Nanobody variants against Aquifex aeolicus ThiD

This site on hydroxymethylpyrimidine/phosphomethylpyrimidine kinase (ThiD) from Aquifex aeolicus poses a problem of mixed chemistry. Loops rich in lysine and glycine lie beside helices bearing acidic and hydrophobic side chains, so a binder has to cover nonpolar surface without leaving charges and backbone groups buried and unpaired.

Target sequence: MIALSIAGFDNSGGAGTLADIRTFKHFGIYGVAVITALAVQNTQKVYEVFPIPPDVVKEELKAIFEDFPIKGVKIGMLANKEIAEVVYETLKSKKTNFIVLDPVFRSKSGRELLSEEGVEFLKSEFIKIVDLITPNVPEAEILCGEEIKSLEDVKNCAQKIYSLGAKSVLIKGGHLKGNYAIDILYDGKSFYEFKAPKIAGKTPRGTGCVYSSAILANYLRHKDLIKAIKTAKDFITEAIKNSKKLGKGYEIMDF

Starting nanobody: EVQLVESGGRLVRTGGSLRLSCAASGFTFDIYAMGWFRQAPGKEREVVAFIYRSGGETLHADFVKGRFTISRDNAKNTVYLQMNSLKPEDTAVYYCAADWESFFFDHWGQGTQVTVSS

Modelled complex:
Amino acid sequence: MIALSIAGFDNSGGAGTLADIRTFKHFGIYGVAVITALAVQNTQKVYEVFPIPPDVVKEELKAIFEDFPIKGVKIGMLANKEIAEVVYETLKSKKTNFIVLDPVFRSKSGRELLSEEGVEFLKSEFIKIVDLITPNVPEAEILCGEEIKSLEDVKNCAQKIYSLGAKSVLIKGGHLKGNYAIDILYDGKSFYEFKAPKIAGKTPRGTGCVYSSAILANYLRHKDLIKAIKTAKDFITEAIKNSKKLGKGYEIMDF
Amino acid sequence: EVQLVESGGRLVRTGGSLRLSCAASGFTFDIYAMGWFRQAPGKEREVVAFIYRSGGETLHADFVKGRFTISRDNAKNTVYLQMNSLKPEDTAVYYCAADWESFFFDHWGQGTQVTVSS
């Protein structure tokens, strides 16, 4: 079983393609990668993001797909519209089992990680080939075009994102019950809740990347999306608890 | 440098009112949801109130419902906690926290002490 990560390269190892491959390996999935951008960063800050030339991204995709039987794809940072178009055109013509999109639009420091034109292309075209999209609340708001102010808003937003073409929508942390964060899945028919306590005292980098990659890995193993999300949620909860301050800034999940 | 600085904690009598403020700097405040937490001596830190990044409907713990109100002013990068009808059991260090990730609160302040005398 072989999975492809299409994401930025975080040279600190906490997020991006390195985190995705490590997560696939953890679940017994051989991971291969196509990098979309070089992110010069450490655990304290992102200094700069250098998009990979779209023609080089196309060559990376060609090299991987001509050699490996890719069963699943996890997509993270796309950087710009041109890279998103190359990835879309390649994947549109391929028969893979499952495509997970982590819609990385902006870093938590506020740095743009996909251009405005790229976001519009994602919403209008790219989303239509996606089997699962995993936005957090701010990303979900961008996708559905409405502010989220309640659990009902989360559910309405998930349905709107589904109507754009994604086969399923997982909004992360869309609701809080006491100390529990609630993720909401809409699969086109029903809503499902996944809860876990918010972890105190730890703020590791790469949680979105690890969570989405763990979902893909477990979907490929079990062919059951509900089970895959639950297993991944339990995994990410423990990984956060066990994260370590290896540098001077944010913790890194060392698994 | 990311900073969340709470202020306004002090000694008040039972039944009194108090307004806490939390000034944020060093990050893009308006993309974060915000929360207030409290920790009494020997107790675990617990959520008091939570507000989405854009404002709107607020979430409050049952033990403060109807008495405390969270609000935010994105133009001033500030979150507030209005505390009314204070009780001795509200005595705690109050912290503000910023939320981007679904799994934890990303940034925490140092806290401000609230003491409610009988």

Both chains are numbered sequentially, with no antibody numbering scheme. Nothing here has been tested at the bench: the structures and all effects on binding are a model's predictions. Each round mutates the incumbent, the best nanobody so far, and is judged against it.

1. F104E, in CDR3, is predicted to be severely damaging. The phenylalanine lies against target T203, P204, T207 and I240, and with glutamate the model finds no reliable binding arrangement. A carboxylate is probably too costly to strip of water on this largely nonpolar patch.

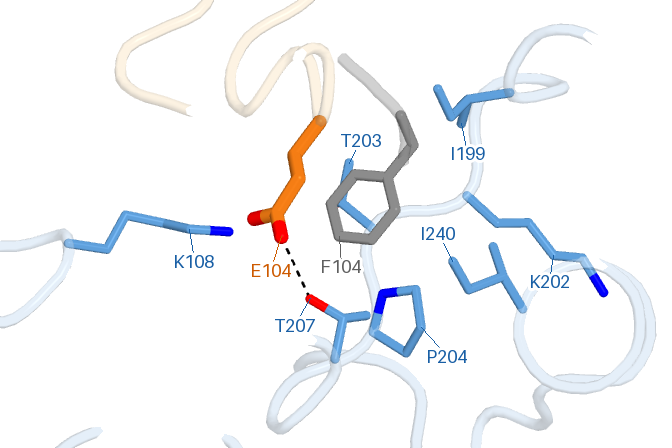
F104E near target T203, P204, T207 and I240, with the old side chain gray, the new one orange and target residues blue. Each close-up shows one of several predicted models, with close polar atoms joined by dashes; the text counts only contacts that most of the models share.

2. F50K, in CDR2, is predicted to be tolerated, ranking about level with the starting design, which remains the incumbent. Lysine keeps the ring's contact with target L176 and adds hydrogen bonds to the backbone of L176 and G178. Elsewhere contacts both form and break, including the loss of a backbone hydrogen bond from binder V47 to target N179, so the changes may simply cancel.

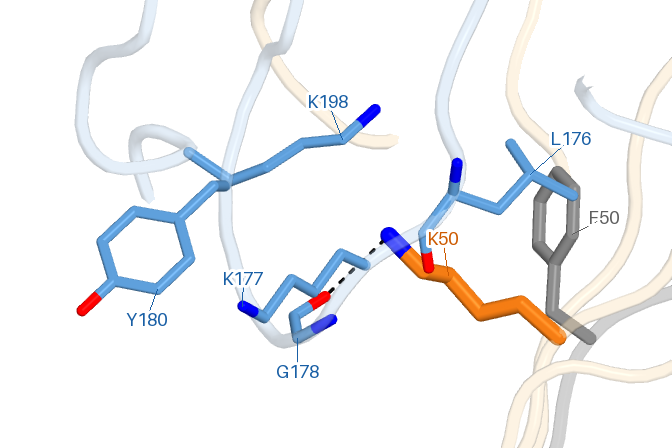
F50K with target L176, K177 and G178.

3. F50V is strongly disfavored by the calculation. Where phenylalanine rests on target L176, valine yields no dependable complex to inspect. Since lysine is acceptable here, lost aromaticity is an unlikely cause; more plausibly, the short, beta-branched valine cannot reach the target loop.

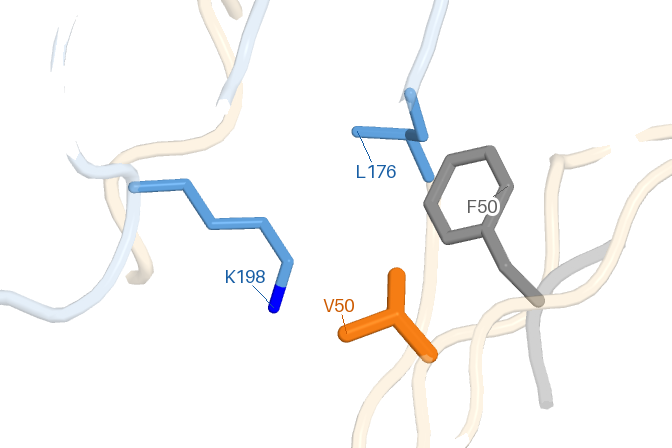
F50V with target L176 and K198.

4. F50L is predicted to be advantageous and is carried forward. Leucine holds on to target L176 and also touches G178, while binder Y52 gains its own contact with L176, although a few contacts elsewhere lapse. Taken together, the variants suggest that position 50 needs nonpolar reach beyond that of valine, with leucine fitting the loop best.

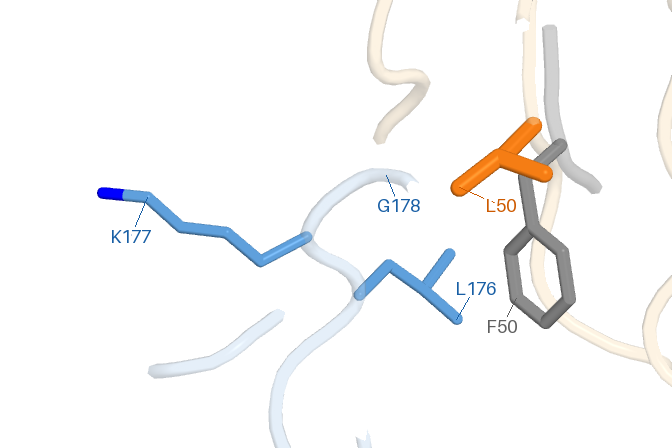
F50L with target L176, K177 and G178.

5. For F103L, in CDR3, the predicted effect is strongly negative. Phenylalanine sits among target T207, Y211, I236 and I240, and its backbone hydrogen-bonds to that of I199; the leucine variant cannot be placed with confidence. Hydrophobicity alone seems insufficient in this pocket, which may need the volume and flat face of the ring.

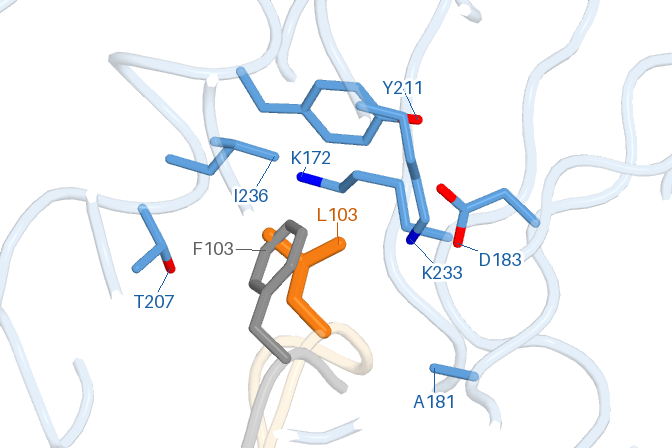
F103L with target T207, Y211 and I236.

6. G55Q, in CDR2, is predicted to destabilize the complex greatly. Glycine only grazes target K149, and the mutant has no trustworthy bound structure, so the contacts do not explain the result. The loop may depend on a backbone conformation that glycine adopts more easily.

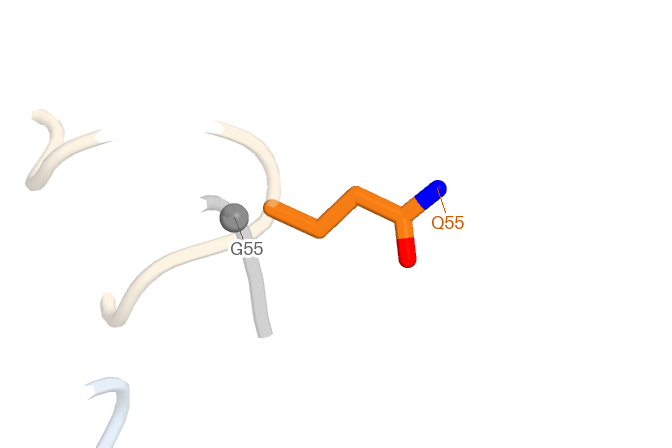
G55Q, with no target residue close enough to be drawn.

7. S54Y, next door in CDR2, is disfavored by the calculation. Tyrosine preserves serine's hydrogen bond to target E141 and its contacts with E147 and K149, and adds packing against E141 and I148. However, binder T28 and Y32 in CDR1 lose their hydrogen bonds to the backbone of target S109 and K108. Accommodating the ring may shift the nanobody at the expense of the neighboring loop.

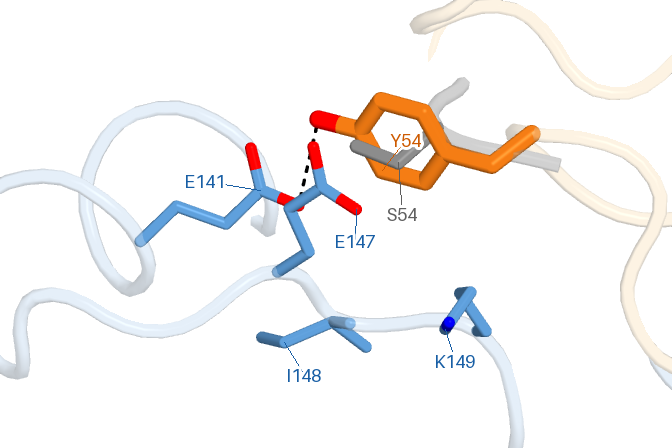
S54Y with target E141, E147, I148 and K149.

8. D99A, in CDR3, has a large negative predicted effect. Aspartate forms a salt bridge with target K198, which alanine cannot supply, and no convincing complex emerges. That charge pair likely helps to position CDR3.

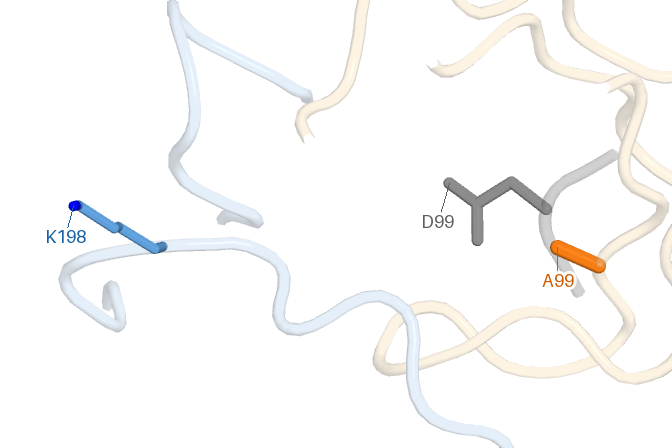
D99A with target K198.

9. W100Y, also in CDR3, is predicted to stabilize the complex and joins F50L in the incumbent. Tyrosine retains tryptophan's packing against target K108 and P138 and adds a hydrogen bond to N136. Binder E101 also gains a salt bridge to target K108, while binder T28 and Y32 lose hydrogen bonds. The smaller ring with its hydroxyl appears well suited to this partly polar spot.

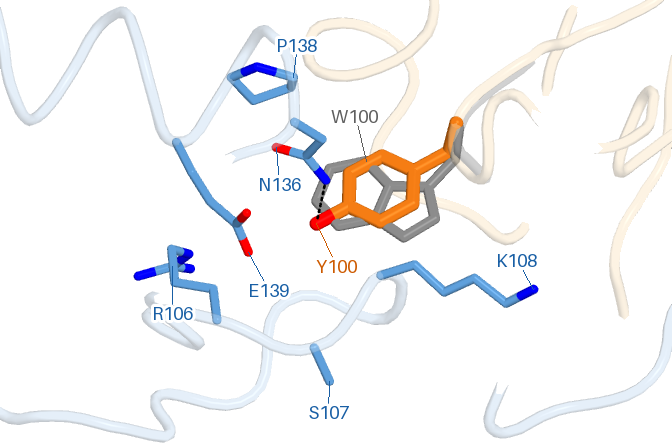
W100Y with target K108, N136 and P138.

10. S102E, in CDR3, is predicted to be highly damaging. Serine's backbone hydrogen bond to target K198 gives way to packing and a salt bridge with K172. That looks attractive on paper, but fitting a larger, charged group close to target D183 may cost more than the ion pair returns.

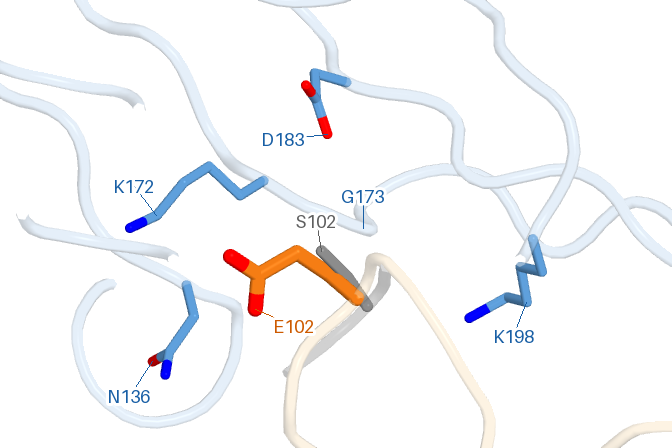
S102E with target K172, D183 and K198.

11. S102L is heavily disfavored by the calculation. The model cannot settle on a bound geometry, so the fate of the hydrogen bond to target K198 is unknown. With both a charged and a nonpolar replacement faring badly, bulk is the likely common problem.

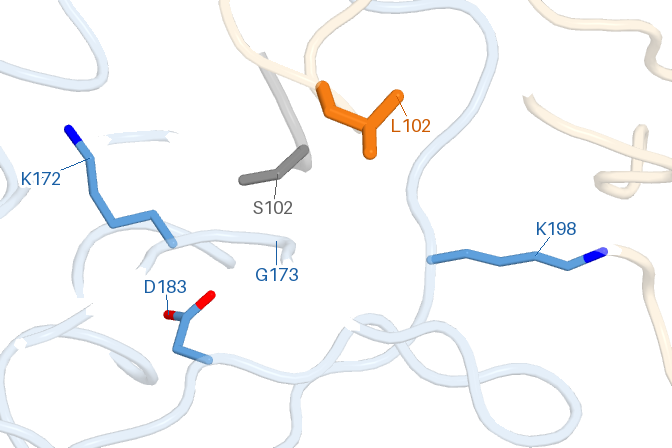
S102L with target K172, G173, D183 and K198.

12. With S102G the predicted effect is positive, and this variant becomes the incumbent. Glycine gives up the hydrogen bond and merely brushes target G173, A181 and K198, while binder Y52 picks up target V154. Removing the side chain may relieve crowding or let the backbone relax, consistent with the glutamate and leucine results.

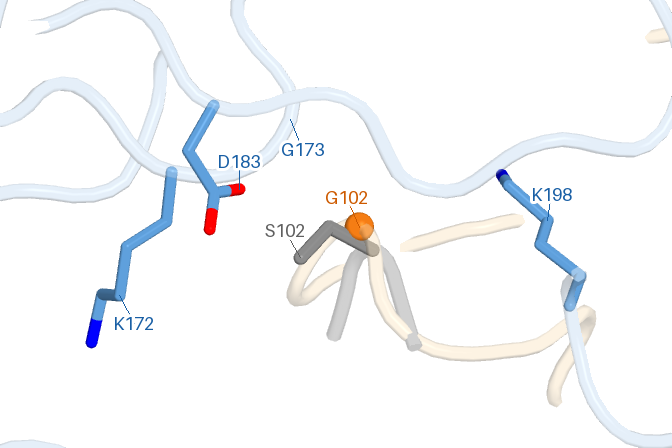
S102G with target K172, G173, D183 and K198.

13. Y52Q, in CDR2, is predicted to destabilize the complex severely. Tyrosine spans target I148, K149, S150, V154 and L176 and hydrogen-bonds to the backbone of G174; with glutamine, the binding mode is left uncertain. An amide could offer a hydrogen bond, but presumably cannot replace the ring's broad packing surface.

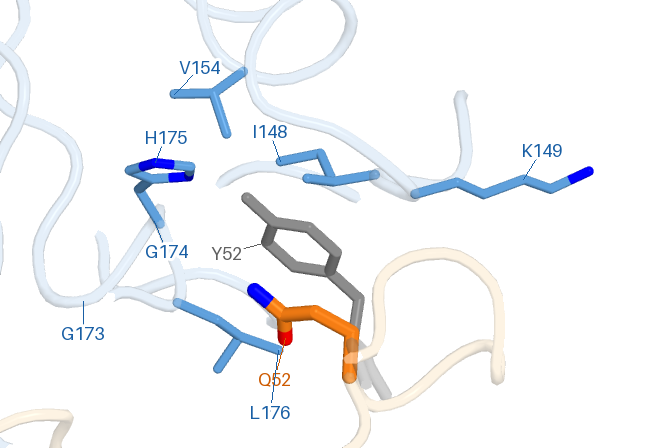
Y52Q with target I148, K149, V154, G174 and L176.

14. For D106Q, in CDR3, the predicted effect is probably negative, and the incumbent stands. The aspartate's salt bridge with target K108 disappears, and glutamine makes only a glancing contact with T203. New contacts from binder E57 to target K149 and S150 may partly offset the loss.

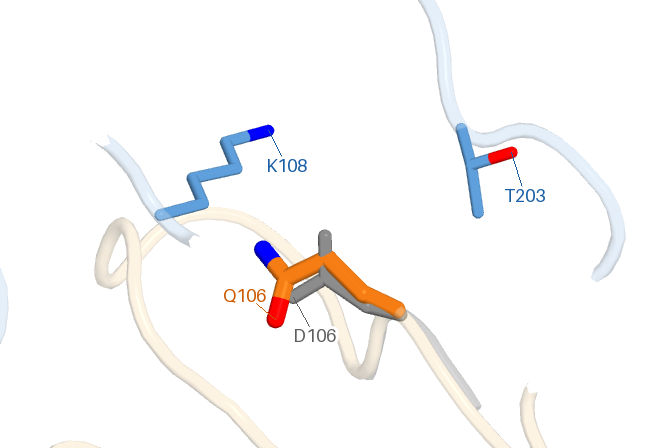
D106Q with target K108 and T203.

The best design overall carries F50L/W100Y/S102G. It ranks far above the start in the calculation, and its interface is modelled with confidence.

Final nanobody: EVQLVESGGRLVRTGGSLRLSCAASGFTFDIYAMGWFRQAPGKEREVVALIYRSGGETLHADFVKGRFTISRDNAKNTVYLQMNSLKPEDTAVYYCAADYEGFFFDHWGQGTQVTVSS

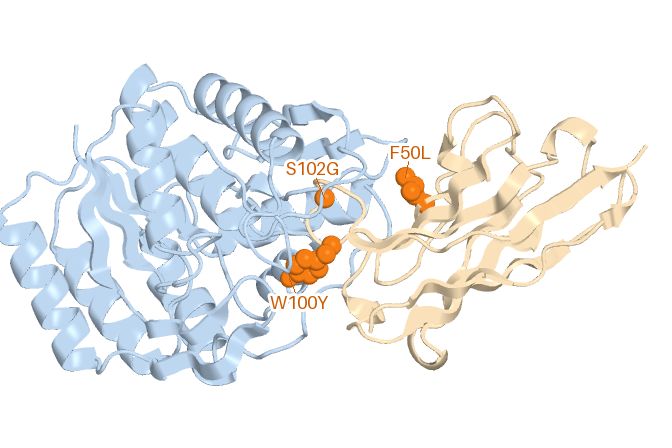
The final complex, with the target pale blue, the binder pale orange and the side chains that differ from the start as orange spheres.

For this target, the predictions favor a binder anchored by aromatic side chains: F103 and F104 on the patch around target T207 and I240, and Y52 between the target loops bearing I148 and L176. They also favor acidic partners for the target's lysines, with binder D99 facing K198 and, less certainly, binder D106 facing K108. Among the residues tried, leucine does best at binder position 50, against target L176, and tyrosine at position 100, where it both packs and hydrogen-bonds.

Binder positions 54, 55 and 102 are best kept small, with serine at the first and glycine at the other two. The calculation argues against added bulk there, even when it brings new contacts, and against shortening position 50 to valine, replacing the anchoring rings or neutralizing the paired aspartates.